Editing a minibinder against holo-[acyl-carrier-protein] synthase

The most distinctive residue at this site is a loop tyrosine, set among leucines and a glycine beside helices bearing both hydrophobic and charged side chains. The target is holo-[acyl-carrier-protein] synthase from Eubacteriales, and the binder is a 63-residue miniprotein. All structures and binding effects here are predicted by computer rather than measured in a lab.

Target sequence: MRKTITEVHMDISHGVDLERISRFDALIHKPSFMNGVYTDNERAFILSSARPVRTAASSFAAKEAIAKALGRGLYGLLPREIEVLRDEKGRPEASLLGRAAEQYGDRSISLSISYKDDYTVASCVLWRA

Starting binder: MKPLEEKIFEYFDELKKERGDNATVSFEEVFEYFKEADKEVTKAFLKWLARLYGVKGGKIILV

Backbone model:
Amino acid sequence: MRKTITEVHMDISHGVDLERISRFDALIHKPSFMNGVYTDNERAFILSSARPVRTAASSFAAKEAIAKALGRGLYGLLPREIEVLRDEKGRPEASLLGRAAEQYGDRSISLSISYKDDYTVASCVLWRA
Amino acid sequence: MKPLEEKIFEYFDELKKERGDNATVSFEEVFEYFKEADKEVTKAFLKWLARLYGVKGGKIILV
């Protein structure tokens, strides 16, 4: 029995977002922002990191990139439903929570983050098999 | 106390009901409605929503 390319397929989507790091200088000190955008795990990670403002900005850029890759019609999607942390090698790692998990939890997420000067960019690829 | 982002979604839902299939809202309209909230925080959530919903003619598309 042979498999053909038409019998093996996956849905692939991508997103990218750019953020100015210094925009977060004031926001990181505002509980209504921090609690609304980040999970408990994310806030602990951000505030313990060597560069909390940059970490908050890059995690937010990652959330925006992933939301773009998920597409339109996600009315009511909260930023904290896209949890962005790091694995043991320091690579960015994203998880969908809450209603995002219920609707899109079958997606795999690959995430990359870079910085230059006062900017951070997040890029992601989402797929399901 | 209800978080600001939930209040904004509720406000958007009411505007969808009032304005129908072509519902939009301007950034200024939202700032006026939530004038007692921290403006920087409101702005941050509106930028999130604008990227998610889309913008046409300087207004957030609610449908």

The binder starts with its third helix against the target, where its Trp48 lies among target Lys63, Glu64, Ala67, Leu77, Leu78 and Pro79. Each mutant is made from and compared with the baseline, meaning the best design so far. Edited residues are always the binder's.

The first mutant is Phe9Pro+Ala44Pro. Phe9, in the first helix, rests on target Gly76 and Leu78, and Ala44, in the third, meets target Phe33. In the model, the pair appears to impair binding severely. No reliable binding arrangement emerges. Proline lacks the backbone NH that helical hydrogen bonding needs, so either edit could distort its helix.

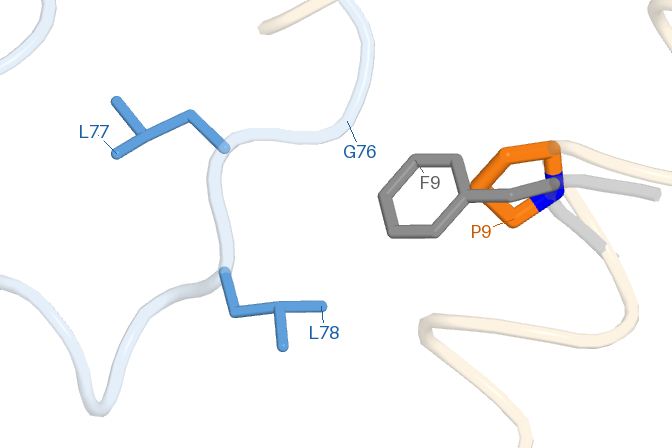
Phe9Pro is overlaid on the baseline's pose near target Gly76, Leu77 and Leu78, with the old side chain gray, the new one orange and target residues blue. Dashes in these pictures mark polar contacts in a single prediction; the text goes by what most predictions agree on, which may be fewer bonds.

Phe9His changes only the ring lying against target Gly76 and Leu78. Against the baseline, predicted binding is about equivalent, and Phe9 stays. Histidine touches target Tyr75 and Gly76 and hydrogen bonds to the Tyr75 backbone, which may offset the lost contact with Leu78.

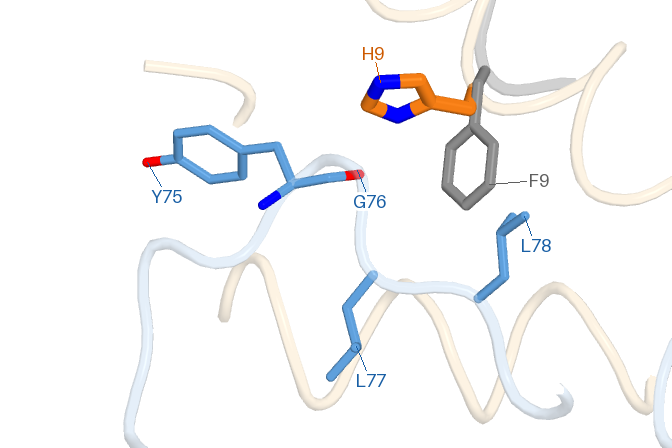
Phe9His is shown with target Tyr75, Gly76, Leu77 and Leu78.

Val41Ala trims a third-helix residue nestled against target Lys30, Ser32 and Phe33. The edit compromises predicted affinity and is dropped. The mutant's placement is uncertain, but alanine plausibly leaves some of that space unfilled.

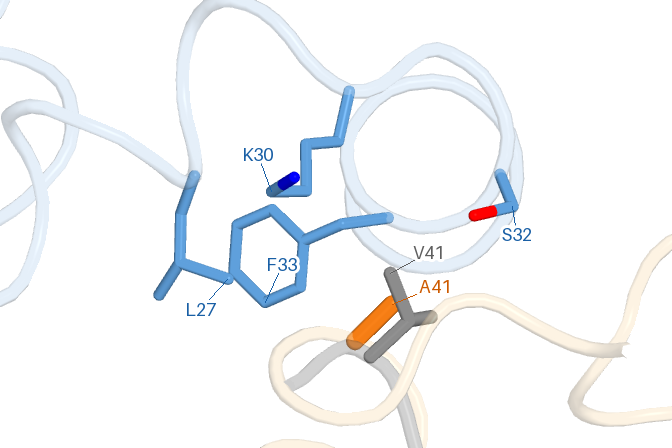
Val41Ala is shown with target Leu27, Lys30, Ser32 and Phe33.

Arg51Trp replaces a third-helix arginine that forms a salt bridge with target Glu64 but lies near the positive target Lys68. Following this edit, the target is expected to be bound about as well as by the baseline, so Arg51 stays. Tryptophan leans on Lys68, while binder Leu52 loses touch with target Leu74. New packing and relief from repulsion may roughly balance the losses.

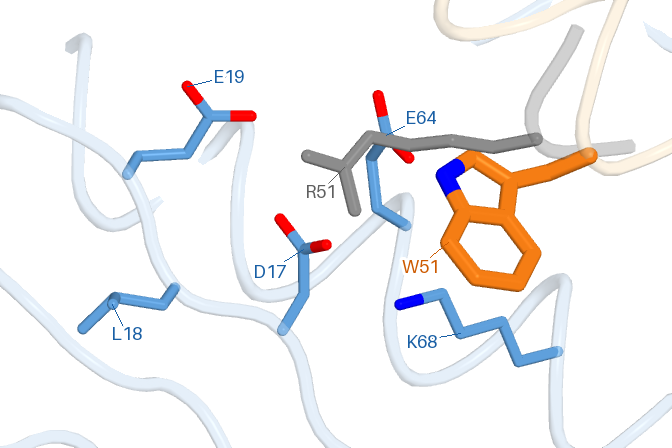
Arg51Trp is shown with target Asp17, Glu19, Glu64 and Lys68.

Glu5Lys+Phe9Glu alters two first-helix residues: Glu5 pairs with target Arg80, and Phe9 covers target Gly76 and Leu78. Modeled engagement with the target likely fades, and neither edit is kept. There is no dependable structure to inspect. Lysine could repel Arg80, and glutamate could be costly to bury against leucine, but the two effects cannot be separated.

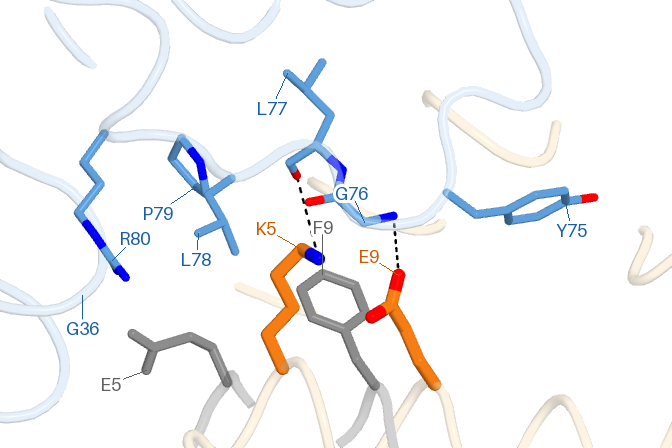
Glu5Lys+Phe9Glu is shown with target Gly36 and the stretch from Tyr75 to Arg80.

Lys16Gln changes a first-helix residue with no persistent target contact. This mutant is predicted to bind far worse, so Lys16 remains. The binder cannot be placed with confidence, and the contacts do not explain why.

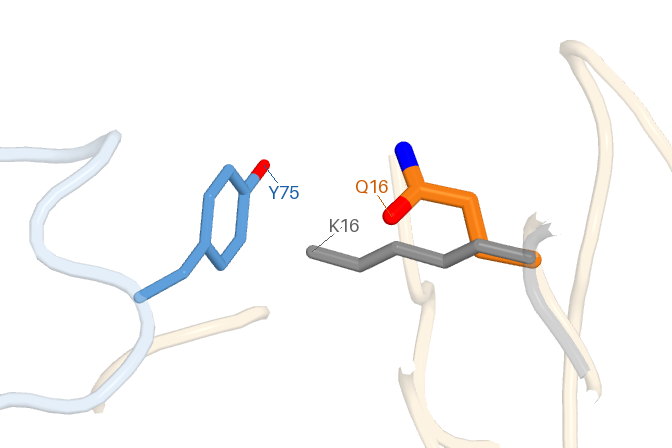
Lys16Gln is overlaid on the baseline's pose near target Tyr75.

Glu40Met+Arg51Asn replaces the third-helix residues that form salt bridges with target Lys30 and Glu64, respectively. As modeled, the combination appears to impair binding greatly and is set aside. The complex is too uncertain to show new contacts. Giving up both charge pairs may be responsible, as may asparagine's weak preference for helices.

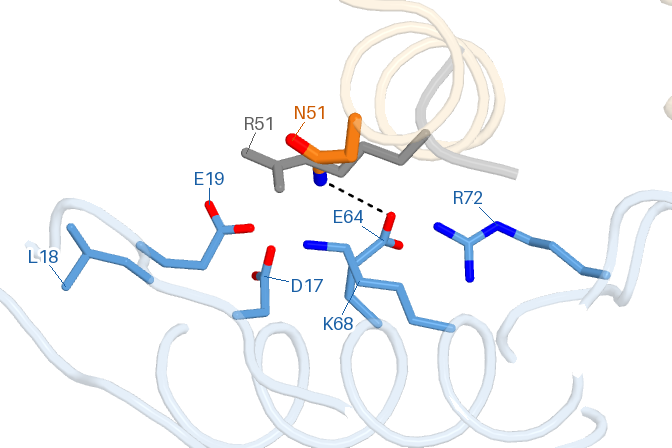
Arg51Asn is shown with target Asp17, Glu64, Lys68 and Arg72.

Phe9Tyr adds a hydroxyl to the ring on target Gly76 and Leu78. Compared with the baseline, predicted binding is better, and this mutant becomes the new baseline. Tyrosine keeps those contacts, adds target Leu77 and hydrogen bonds to its backbone. Loops often leave backbone groups free for a partner, and tyrosine seems to reach one without giving up Leu78 as histidine does.

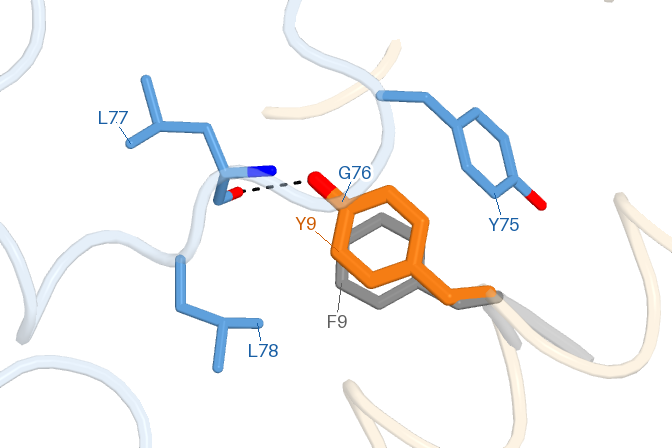
Phe9Tyr is shown with target Tyr75, Gly76, Leu77 and Leu78.

In Pro3Ile+Leu52Pro, Pro3 is a loop residue with no lasting target contact, while Leu52, in the third helix, sits against target Leu77. The pair sharply compromises computed affinity and is discarded. Ile3 only grazes target Gly36 and Arg80, and Pro52 trades the Leu77 packing for a backbone hydrogen bond to target Arg72. Binder Glu6 gains contact with target Leu78, but binder Arg51 loses the salt bridge it makes to target Asp17 in this baseline. Proline in the helix is the likelier culprit, although neither edit is tested alone.

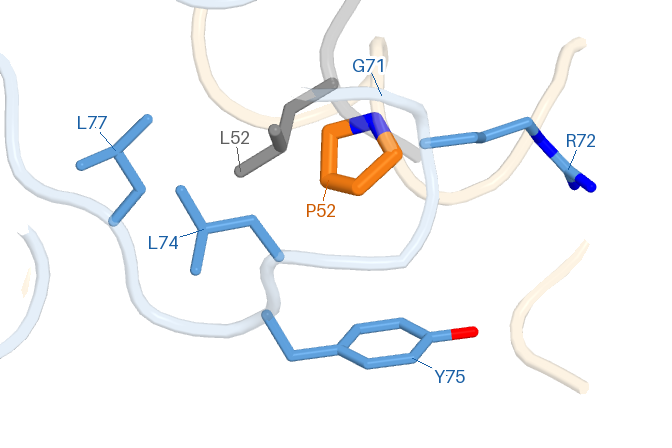
Leu52Pro is shown with target Arg72, Leu74, Tyr75 and Leu77.

Ala44Thr enlarges the small residue facing target Phe33. After this edit, the target is expected to be bound about as well as before, and Ala44 stays. Threonine keeps Phe33, reaches target Phe60 and hydrogen bonds to target Arg23, while binder Phe45 picks up target Pro79. Threonine's poorer fit to a helix may cancel these gains.

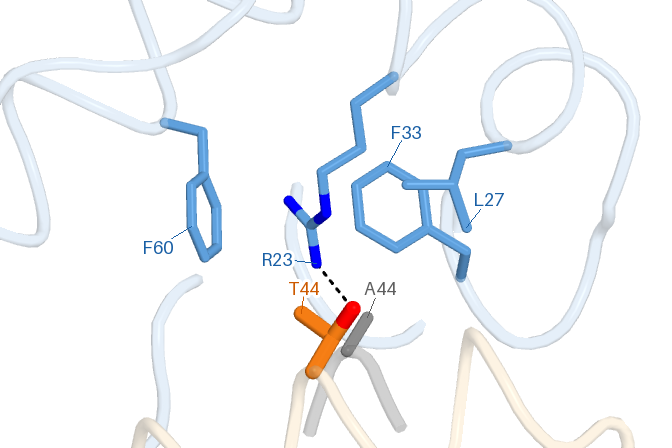
Ala44Thr is shown with target Arg23, Leu27, Phe33 and Phe60.

Glu40Lys reverses the charge of a residue that now only brushes target Leu27 and Lys30. Predicted engagement falls steeply, so Glu40 is retained. No trustworthy placement results. Repulsion from Lys30 is a reasonable guess, since charges act without close packing, and a need for an acid here would also fit Glu40Met+Arg51Asn.

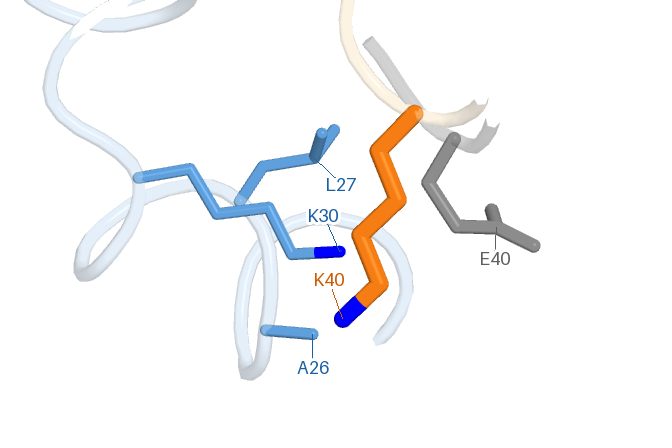
Glu40Lys is overlaid on the baseline's pose near target Ala26, Leu27 and Lys30.

Phe45Tyr adds a hydroxyl to the third-helix ring lying on target Gly36 and Val37. The mutant binds far worse, according to the prediction, and is dropped. Tyrosine keeps Val37 and hydrogen bonds to the backbone of target Ser32, but it leaves Gly36, and binder Glu6 loses a salt bridge to target Arg80. Making room for the hydroxyl may shift the binder, so a new hydrogen bond need not be a net gain.

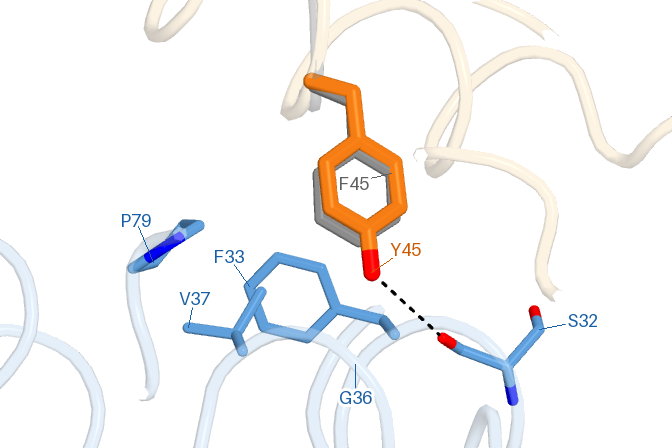
Phe45Tyr is shown with target Ser32, Phe33, Gly36, Val37 and Pro79.

Arg51Ile puts a branched hydrocarbon in place of the arginine bridging target Asp17 and Glu64. In the model it appears to enhance binding, and it joins Tyr9 in the baseline. Isoleucine fits against target Glu64, Ala67 and Lys68. Charged side chains have nonpolar stems, and compact packing on those, without repelling Lys68, probably outweighs the salt bridges. Tryptophan may be too bulky to gain as much.

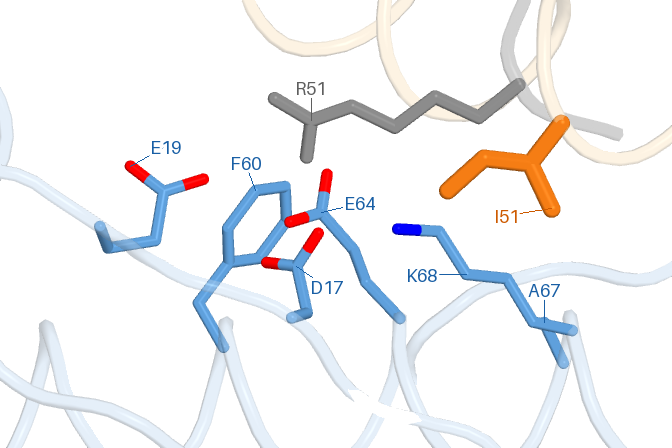
Arg51Ile is shown with target Asp17, Glu64, Ala67 and Lys68.

Phe45Leu shrinks the side chain now spanning target Gly36, Val37 and Pro79. Relative to the baseline, computed binding is worse, so Phe45 stays. Leucine hardly reaches Val37, and binder Val41 slips off target Ser32. Taken with the tyrosine result, this suggests a surface suited to a flat, wholly nonpolar ring.

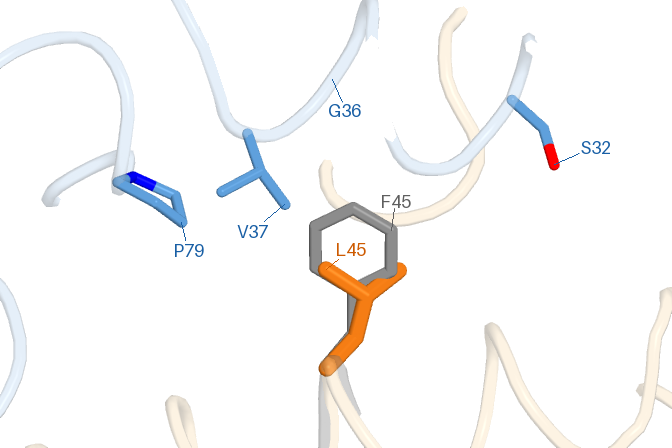
Phe45Leu is shown with target Ser32, Gly36, Val37 and Pro79.

Lys47Arg+Tyr53Leu makes two third-helix edits. Lys47 pairs with target Glu19 near the like-charged target Arg23, and Tyr53 rests on target Tyr75. Together the edits boost predicted affinity, and both enter the baseline. The new residues keep the same partners, but target Tyr75 gains packing from binder Tyr9 and Phe12, plus a hydrogen bond from the Tyr9 backbone. Binder Ile51 loses target Ala67. The smaller leucine may let Tyr75 settle against the first helix, though neither edit can be credited alone.

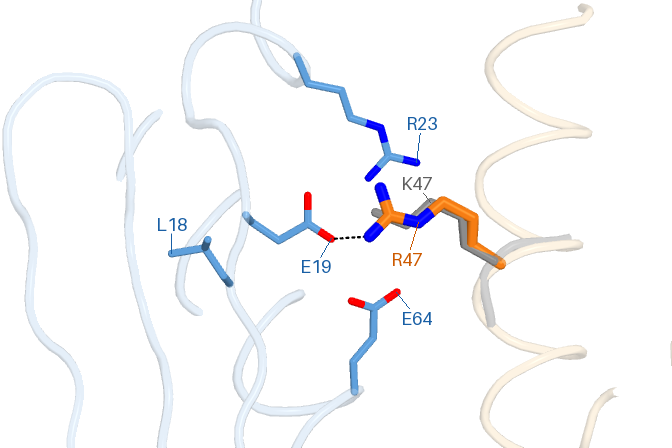
Lys47Arg is shown with target Leu18, Glu19, Arg23 and Glu64.

Val41Leu lengthens the side chain among target Lys30, Ser32 and Phe33. Following this edit, the target is expected to be bound far more weakly, and Val41 stays. Leucine keeps Ser32 and Phe33 but loses Lys30. Although binder Asp13 gains target Tyr75, binder Phe45 comes off target Gly36 and Val37, and binder Glu6 parts from target Arg80. Leucine probably wedges the helix away, where alanine seems too small.

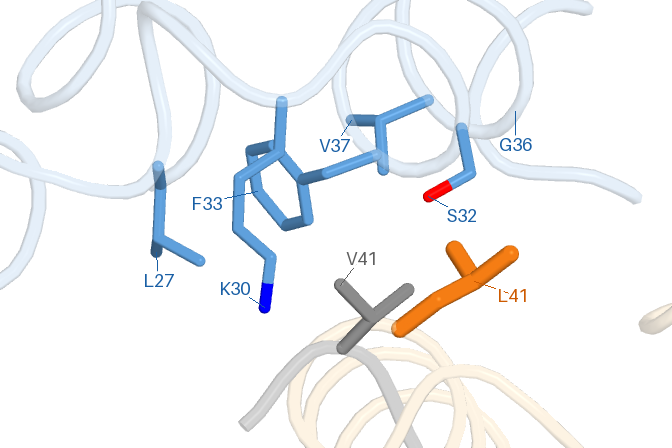
Val41Leu is shown with target Lys30, Ser32, Phe33, Gly36 and Val37.

Glu6Ala+Arg47Met neutralizes the first-helix partner of target Arg80 and the third-helix partner of target Glu19. Modeled engagement likely weakens, and the baseline stands. Ala6 makes no consistent contact, and Met47 merely skims target Arg23 and Glu64. The salt bridges seem to be lost without useful packing in return, though their separate shares are unknown.

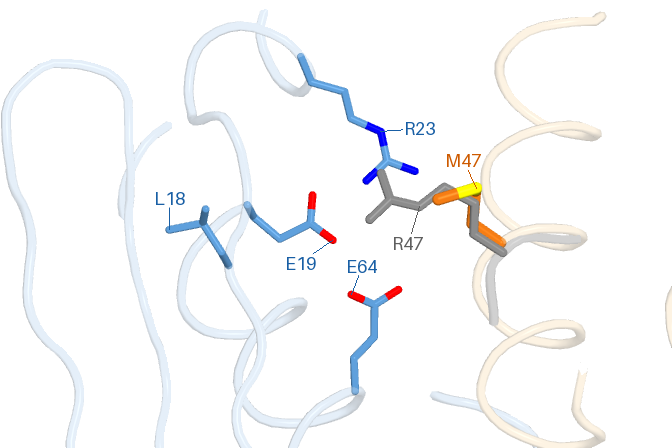
Arg47Met is shown with target Leu18, Glu19, Arg23 and Glu64.

The best design overall is Phe9Tyr+Lys47Arg+Arg51Ile+Tyr53Leu. It is predicted to bind far better than the starting binder, with a confidently modeled interface.

Final binder: MKPLEEKIYEYFDELKKERGDNATVSFEEVFEYFKEADKEVTKAFLRWLAILLGVKGGKIILV

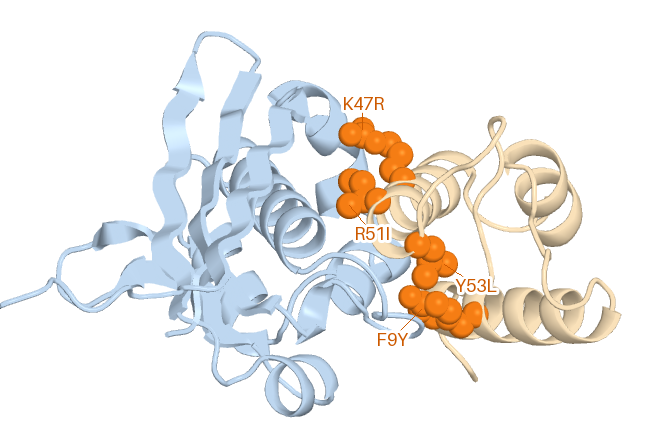
The final complex is shown with the target pale blue, the binder pale orange and the side chains that differ from the start as orange spheres.

For this target, the predictions favor a closely fitted hydrophobic face on the binder's third helix. Trp48 lies at its center and hydrogen bonds to the target Leu77 backbone, although no mutant tests it. Around it they favor valine at 41, a small residue at 44, phenylalanine at 45, isoleucine at 51 and leucine at 52. Against the target's loop they favor tyrosine at binder position 9, which combines packing with hydrogen bonds to the target backbone. Target Tyr75 ends up surrounded by binder Tyr9, Phe12, Asp13, Lys16 and Leu53, with the leucine supported only in combination with Arg47.

At the rim, the predictions favor complementary charges: binder Glu5 and Glu6 toward target Arg80, binder Asp38 and Glu40 near target Lys30, and binder Arg47 toward target Glu19. They argue against putting proline in the helices, reversing or stripping those charges, resizing Val41, replacing Phe45 with tyrosine or leucine, and changing Lys16 to glutamine.